# Fitting a helical minibinder to a Trichuris glycine cleavage system H protein

This site on the glycine cleavage system H protein of Trichuris mixes valines and a tyrosine with acidic side chains. A binder has to cover the greasy groups without stranding nearby charges and backbone polar groups away from water.

Target sequence: MEKACTCPFRAKRLYTDKHEWVLINGQEGTVGISDYAQEALGELVYVQLPEVGTSLKQFAESCVVESVKAASDVYSPVSGTVTEVNNSLEETPSLVNKSCLDNGSTLLAKGWLYKLKLSEPSELEKLLDETKYERLVEKLRADE

Starting binder, 64 residues: QSPKELRAERAEIRAYMFRIEILIDRGEKKKARRLLRVMQRKFKNSGNKRFIRNVVKYIERLLQ

Modelled complex:
């Protein structure tokens, strides 16, 4: 019988009600926007990323993402210090829109916005798990 | 150009893109292409060079 579990811990994805996600792996958080958000914006043509070394507070503005139709501010899901930014988005902002490749393809590594070192792990308790976020999206789509 | 001015300018360019997409949806590609050239001329010296390049590429794909 093949063992299905390859490790005892997998990265955990949590959400804000403004459609940001953070993928938690130890003290590292990787930040992006949800599939709902990228669908609502359409193809991105511009991103403004934070500088490496920037200290962010939970729910503070961290990025700007823009399509031909709209601009949206991105709010950091958690407090922390920015350790890495996805420089590929300066030339190819539409990598964010490749949500269908998020399911284990190589493009998961290309659609994220920035990474940070968490400064306040207790903040994760304020975020939505995947089930609660899916419920939020269902309500929004029902009201559209 | 200041950051605020650049952001406001991007909103102005998006207004052009909205009108261009309507023309494309109606099948009026010659009018859409003409309006795209009007936009490019108006913002020829803009500090939003990367943004403008990407919106032009986006529209050119729709016009193919």
């Amino acid at each position: 019988m093949e063992k299905a579990c390859t490790c005892p811990f997998r990265a955990k994805r949590l959400y804000t009600d403004k459609h940001e996600w953070v993928l938690i792996n130890g003290q590292e958080g990787t930040v992006g926007i949800s599939d709902y958000a990228q669908e609502a914006l359409g193809e991105l043509v511009y991103v403004q990323l934070p500088e490496v070394g920037t200290s962010l507070k939970q729910f503070a503005e961290s990025c700007v993402v823009e399509s031909v139709k709209a601009a949206s501010d991105v709010y950091s899901p958690v407090s922390g210090t920015v350790t890495e930014v996805n420089n590929s988005l300066e030339e190819t902002p539409s990598l964010v829109n490749k949500s269908c490749l998020d399911n284990g393809s190589t493009l998961l590594a290309k659609g994220w916005l920035y990474k940070l070192k968490l400064s306040e792990p207790s903040e994760l308790e304020k975020l939505l798990d995947e089930t609660k976020y899916e419920r939020l999206v269902e309500k929004l789509r029902a009201d559209e | 150009q200041s950051p605020k001015e650049l952001r406001a300018e991007r909103a102005e360019i998006r207004a052009y893109m909205f009108r261009i997409e309507i023309l494309i949806d109606r099948g009026e590609k010659k009018k859409a292409r003409r309006l795209l050239r009007v936009m490019q001329r108006k913002f020829k010296n803009s500090g939003n060079k990367r943004f403008i390049r990407n919106v032009v590429k986006y529209i050119e794909r729709l016009l193919q």

All structures and binding outcomes here were computed, not measured.

The starting binder engaged the target through helices 1 and 3. On helix 1, R7 paired with target D73, R10 and R14 paired with E66, and M17 lay against V68. On helix 3, F51, N54, V55 and Y58 covered target V45, Y46 and V68, flanked by R50, R53 and R61 near the target's glutamates. Each design was built on the running best, and all substitutions were in the binder.

## R7L, E21D and N54V

R7L, E21D and N54V made the binder far less sticky in the prediction. R7 had formed a salt bridge with target D73, E21 had grazed V68, and N54 had hydrogen-bonded to the V45 backbone, which a valine side chain cannot do. No reliable pose emerged, leaving the cause uncertain.

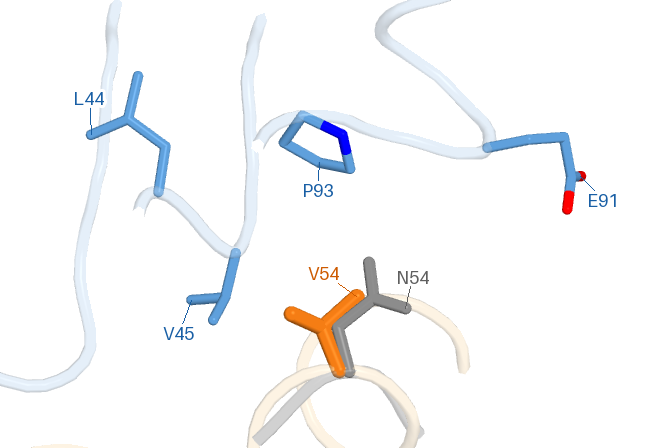
N54V, laid onto the earlier pose, near target V45, E91 and P93, with the old side chain gray, the new one orange and target residues blue. Only one of the repeated predictions is pictured each time, with dashes for its possible hydrogen bonds; a bond that most other predictions lack is treated as absent in the text.

## M17A, F18Q and R19E

For M17A, F18Q and R19E, the predicted outcome was a gain of affinity. On helix 1, A17 still touched target V68, and position 19 stayed out of contact. Where F18 had found no steady partner, Q18 hydrogen-bonded to the backbone of V68 and K69. An amide suits such a loop edge, though this design could not apportion credit. All three were carried forward.

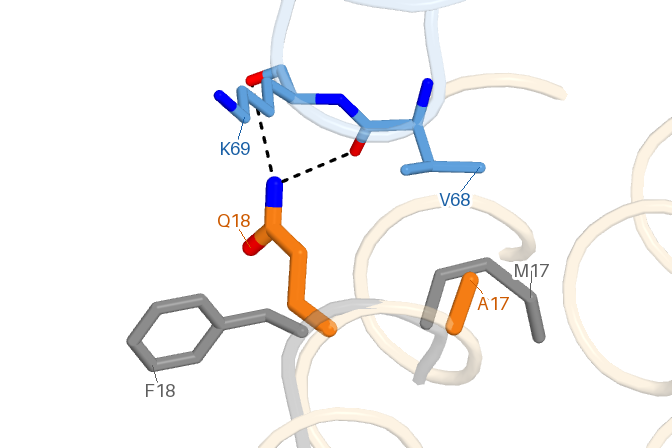
F18Q and M17A beside target V68 and K69.

## F51K, N54M and R61Q

With F51K, N54M and R61Q, predicted recognition of the target was far poorer than in the running best. K51 paired with target E66 but gave up phenylalanine's contact with V45. M54 touched V45 and P93 without the backbone hydrogen bond, and Q61 lost the salt bridge to E43. The new ion pair apparently could not offset these losses.

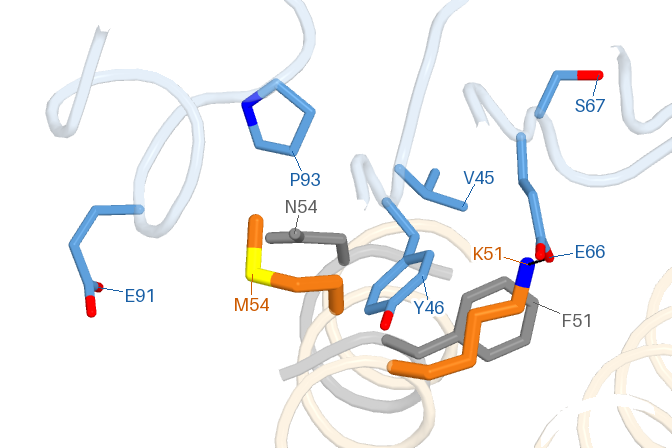
F51K and N54M among target V45, Y46, E66 and P93.

## K42R

The complex bearing K42R was predicted to be about as tight as the running best. This helix 2 position had no steady target contact with either basic side chain, and lysine was retained.

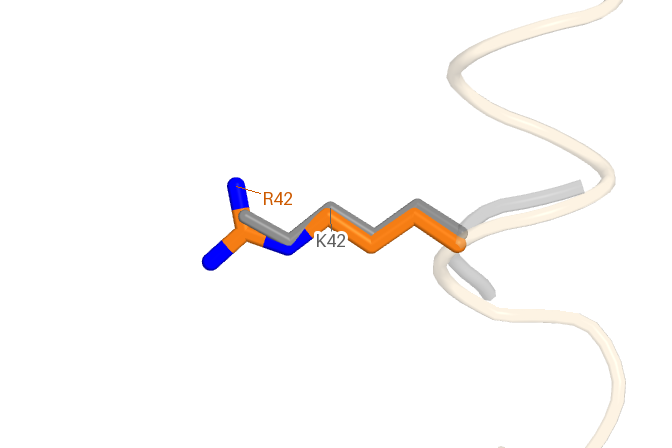
K42R, with no target residue close enough to draw.

## A15E

A15E had essentially no expected effect on affinity and was not kept. Neither residue at this helix 1 position engaged the target. Binder R14 lost a contact with target S67, apparently at little cost.

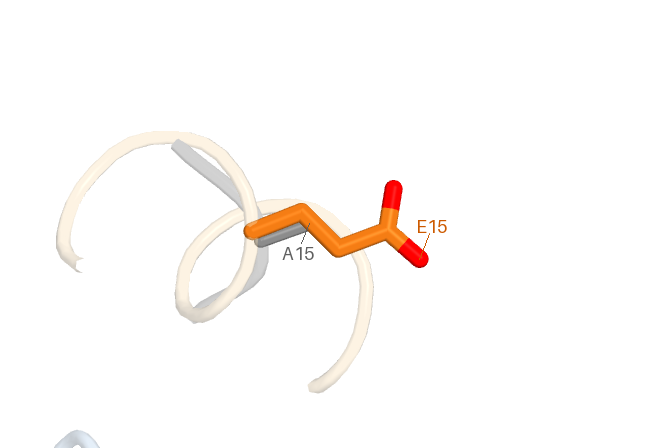
A15E, with no target residue within drawing range.

## R14H, F51T and Y58I

With R14H, F51T and Y58I, the modelled association was far weaker, and no dependable pose was found. R14 had paired with target E66, F51 had covered V45 and Y46, and Y58 had rested on E43 and V68. The shorter replacements plausibly sacrificed both charge pairing and surface coverage.

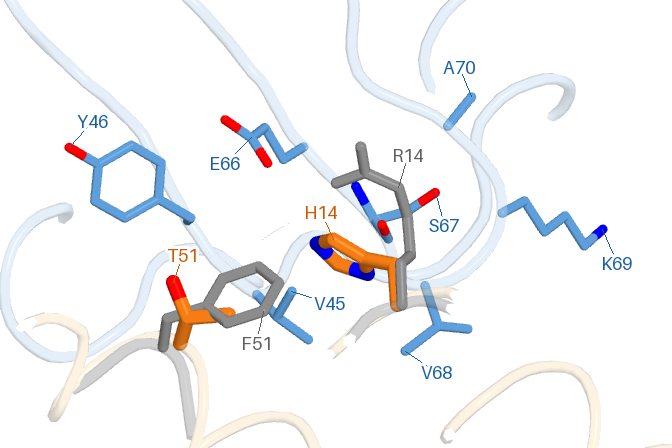
R14H and F51T, laid onto the earlier pose, near target V45, Y46, E66 and V68.

## R7I, R10D and R50K

R7I, R10D and R50K left the binder much less sticky in the model, with its placement uncertain. The arginines had paired with target D73, E66 and E90/E91, respectively. Aspartate at position 10 would bring like charge toward E66, a possible but untested source of the loss.

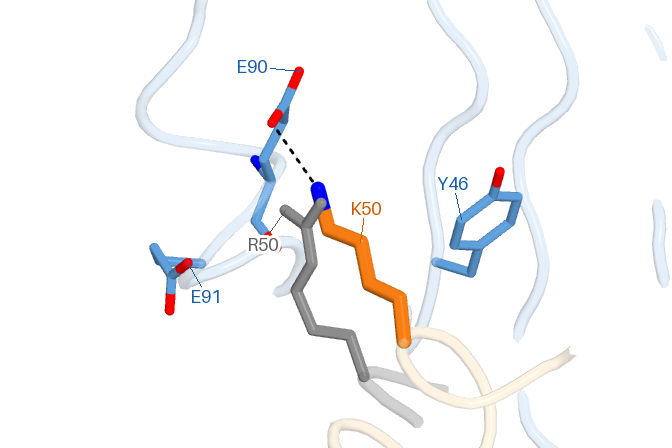
R50K near target Y46, E90 and E91.

## Q18F

For Q18F, the prediction was a loss of affinity. Restoring phenylalanine removed the hydrogen bonding to the backbone of target V68 and K69, and the ring found no steady contact instead. This isolated reversal suggested that glutamine had contributed to the earlier gain, so Q18 stayed.

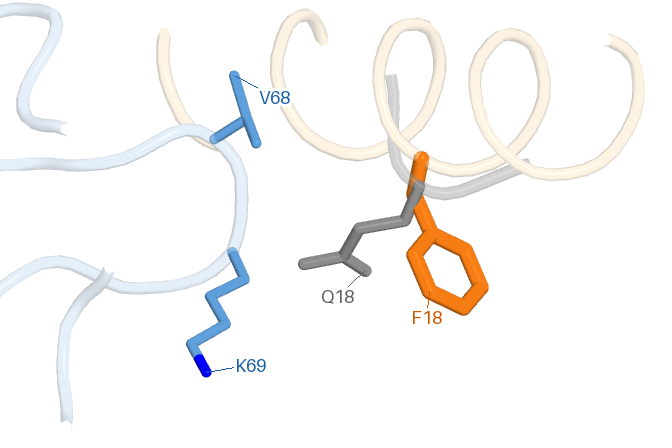
Q18F beside target V68 and K69.

## A17G

In the A17G variant, computed recognition roughly equalled that of the running best. Glycine only brushed target V68, while binder Q18 now packed against it, perhaps compensating for the missing methyl group. Alanine was retained.

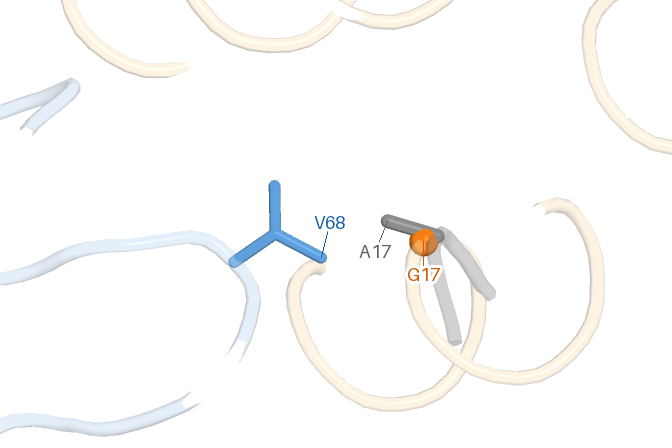
A17G next to target V68.

## F51M

The complex bearing F51M was predicted to be tighter, and this became the running best. Methionine covered target V45 and Y46, as phenylalanine had. Its flexible, nonpolar chain may have fitted those strand residues better, but the contacts alone did not explain the gain. The salt bridge from binder R7 to target D73 disappeared, suggesting that it was dispensable.

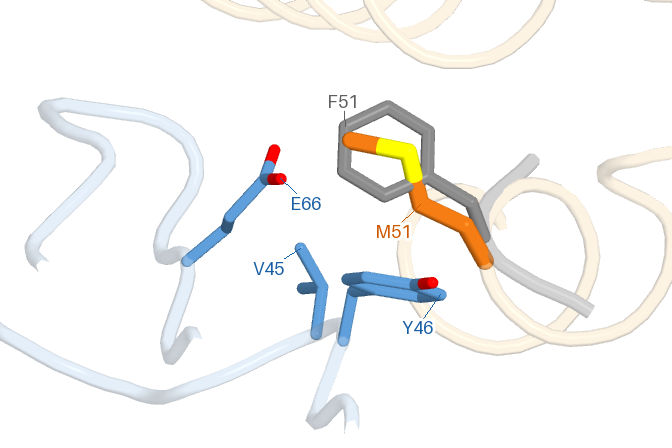
F51M near target V45, Y46 and E66.

## M51E, R53M and N54L

The expected effect of M51E, R53M and N54L on affinity was severely detrimental, and no trustworthy pose emerged. Glutamate would put charge against target V45 and Y46. The other replacements could not reproduce R53's salt bridge to E91 or N54's side-chain hydrogen bonding to the V45 backbone. Any of these mismatches might have contributed.

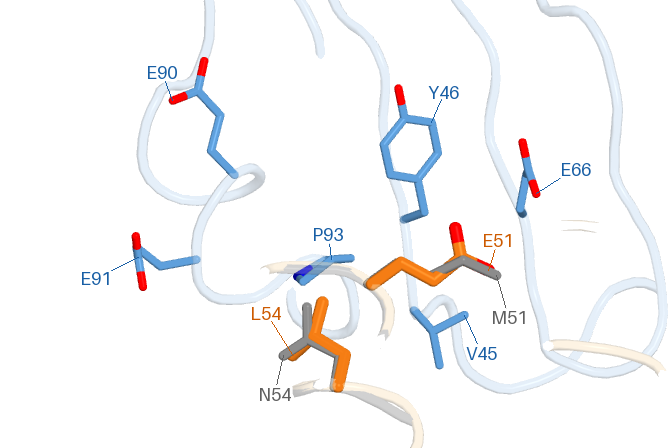
N54L and M51E, laid onto the earlier pose, near target V45, Y46, E66 and E91.

## R61Y

In the R61Y variant, binding was predicted to be weaker than in the running best. Arginine on helix 3 had formed a salt bridge with the target's loop residue E43, whereas tyrosine made no steady contact. Binder R50 also lost its hydrogen bond to the E90 backbone, but the missing charge pair was the most direct explanation.

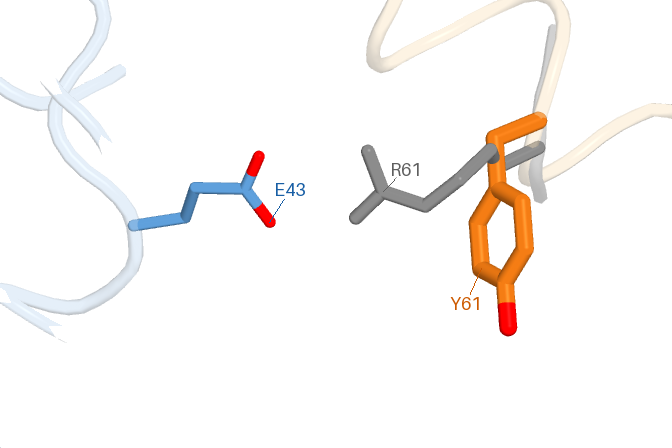
R61Y beside target E43.

## R10A, R50G and Y58V

R10A, R50G and Y58V sharply reduced predicted stickiness and left the pose unresolved. R10 had engaged target Y46 and E66, R50 had contacted E90, and Y58 had covered E43 and V68. Much smaller side chains probably could not span those distances, and glycine may also have loosened helix 3.

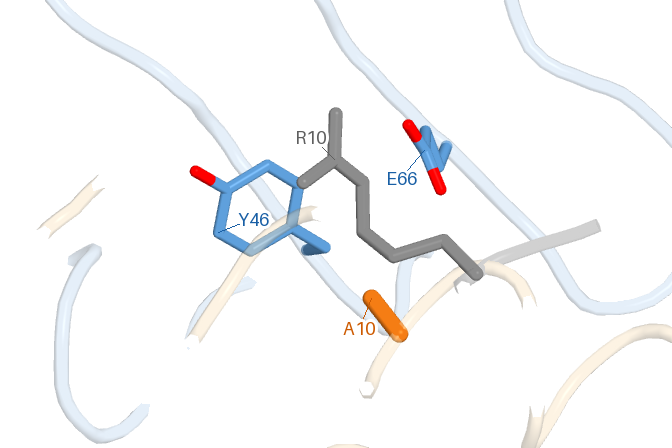
R10A near target Y46 and E66.

## R50K, R53Y and V55F

For R50K, R53Y and V55F, the computed outcome was a large loss of affinity. K50 traded hydrogen bonding to the target's E90 backbone for a salt bridge with that residue. F55 kept V45 and added V68, but Y53 lost all steady contact, including the E91 salt bridge. That loss or crowding by phenylalanine may have outweighed the additions.

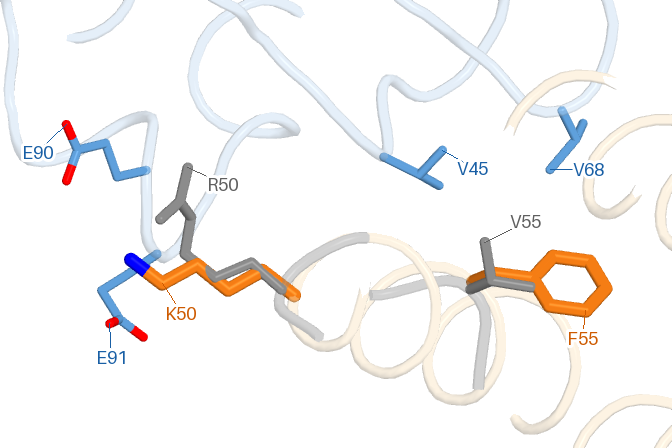
R50K and V55F with target V45, V68, E90 and E91.

## R10G, E21D and M51K

With R10G, E21D and M51K, modelled recognition was far poorer. G10 abandoned target Y46 and E66, while D21 settled against nonpolar V68. K51 again paired with E66 and lost V45, suggesting that lysine there was a poor substitute for nonpolar cover. Several hydrogen bonds to the target backbone vanished elsewhere too.

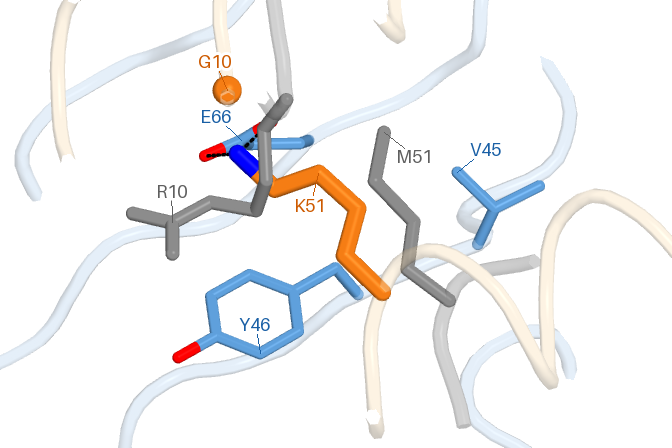
M51K and R10G near target V45, Y46 and E66.

## R14V, R53N and Y58F

The complex bearing R14V, R53N and Y58F was predicted to be far looser, with no convincing pose. The arginines had paired with target E66 and E91, and both replacements were neutral. Y58F removed only a hydroxyl from the ring covering E43 and V68, so the lost charges were the likelier, though unproven, cause.

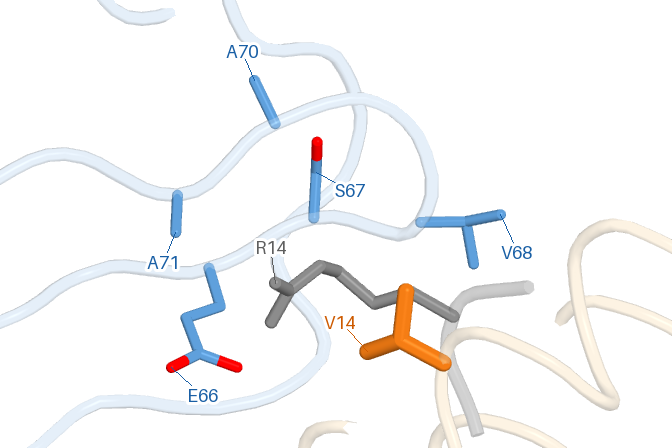
R14V, laid onto the earlier pose, near target E66, S67 and V68.

## R10K, R53I and R61V

R10K, R53I and R61V had a strongly detrimental predicted effect on affinity, and the pose was again uncertain. The arginines had paired with target E66, E91 and E43, respectively. Only lysine preserved a charge, and whether it could replace R10 remained unknown because the others changed with it.

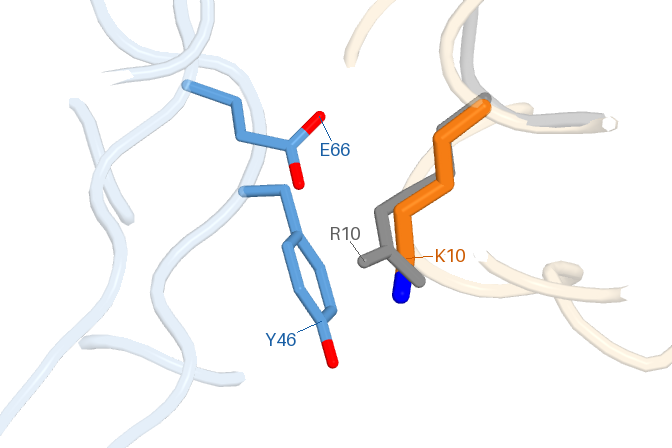
R10K near target Y46 and E66.

## I13V, R26A and R50L

With I13V, R26A and R50L, the modelled association was stronger, and all three were kept. Positions 13 and 26 on helix 1 had no steady target contact before or after. L50 only skimmed target E90 and E91, giving up arginine's hydrogen bond to the E90 backbone. The contacts did not explain the gain, but R50 was evidently replaceable.

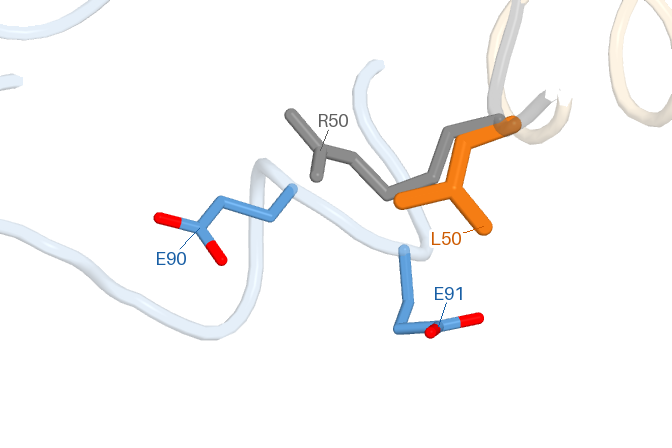
R50L beside target E90 and E91.

## The overall best design

The best design carried I13V, M17A, F18Q, R19E, R26A, R50L and F51M. It had a confidently modelled interface and far better predicted binding than the start.

Final binder: QSPKELRAERAEVRAYAQEIEILIDAGEKKKARRLLRVMQRKFKNSGNKLMIRNVVKYIERLLQ

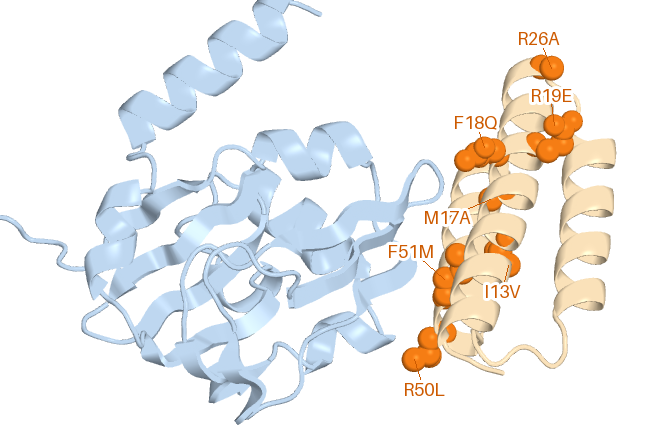
The final complex, target pale blue and binder pale orange, with side chains that differ from the start as orange spheres.

## What this target wants from a binder

The predictions favored nonpolar cover for target V45, Y46 and V68, supplied by binder M51, V55 and Y58, with a small residue sufficient at position 17. They favored amides facing the target backbone, with Q18 at V68 and N54 at V45. Around these, arginines met the target's acids: R10 and R14 at E66, R53 at E91 and R61 at E43.

Single substitutions supported Q18, M51 and R61. The case for the other interface positions rested mainly on modelled contacts and combined substitutions. The R7 salt bridge and arginine at position 50 appeared optional.

The predictions argued against aromatic replacements at 18 or 61 and, less directly, against charge at 51, nonpolar residues at 54, and stripping away the arginines that paired with target E66 and E91.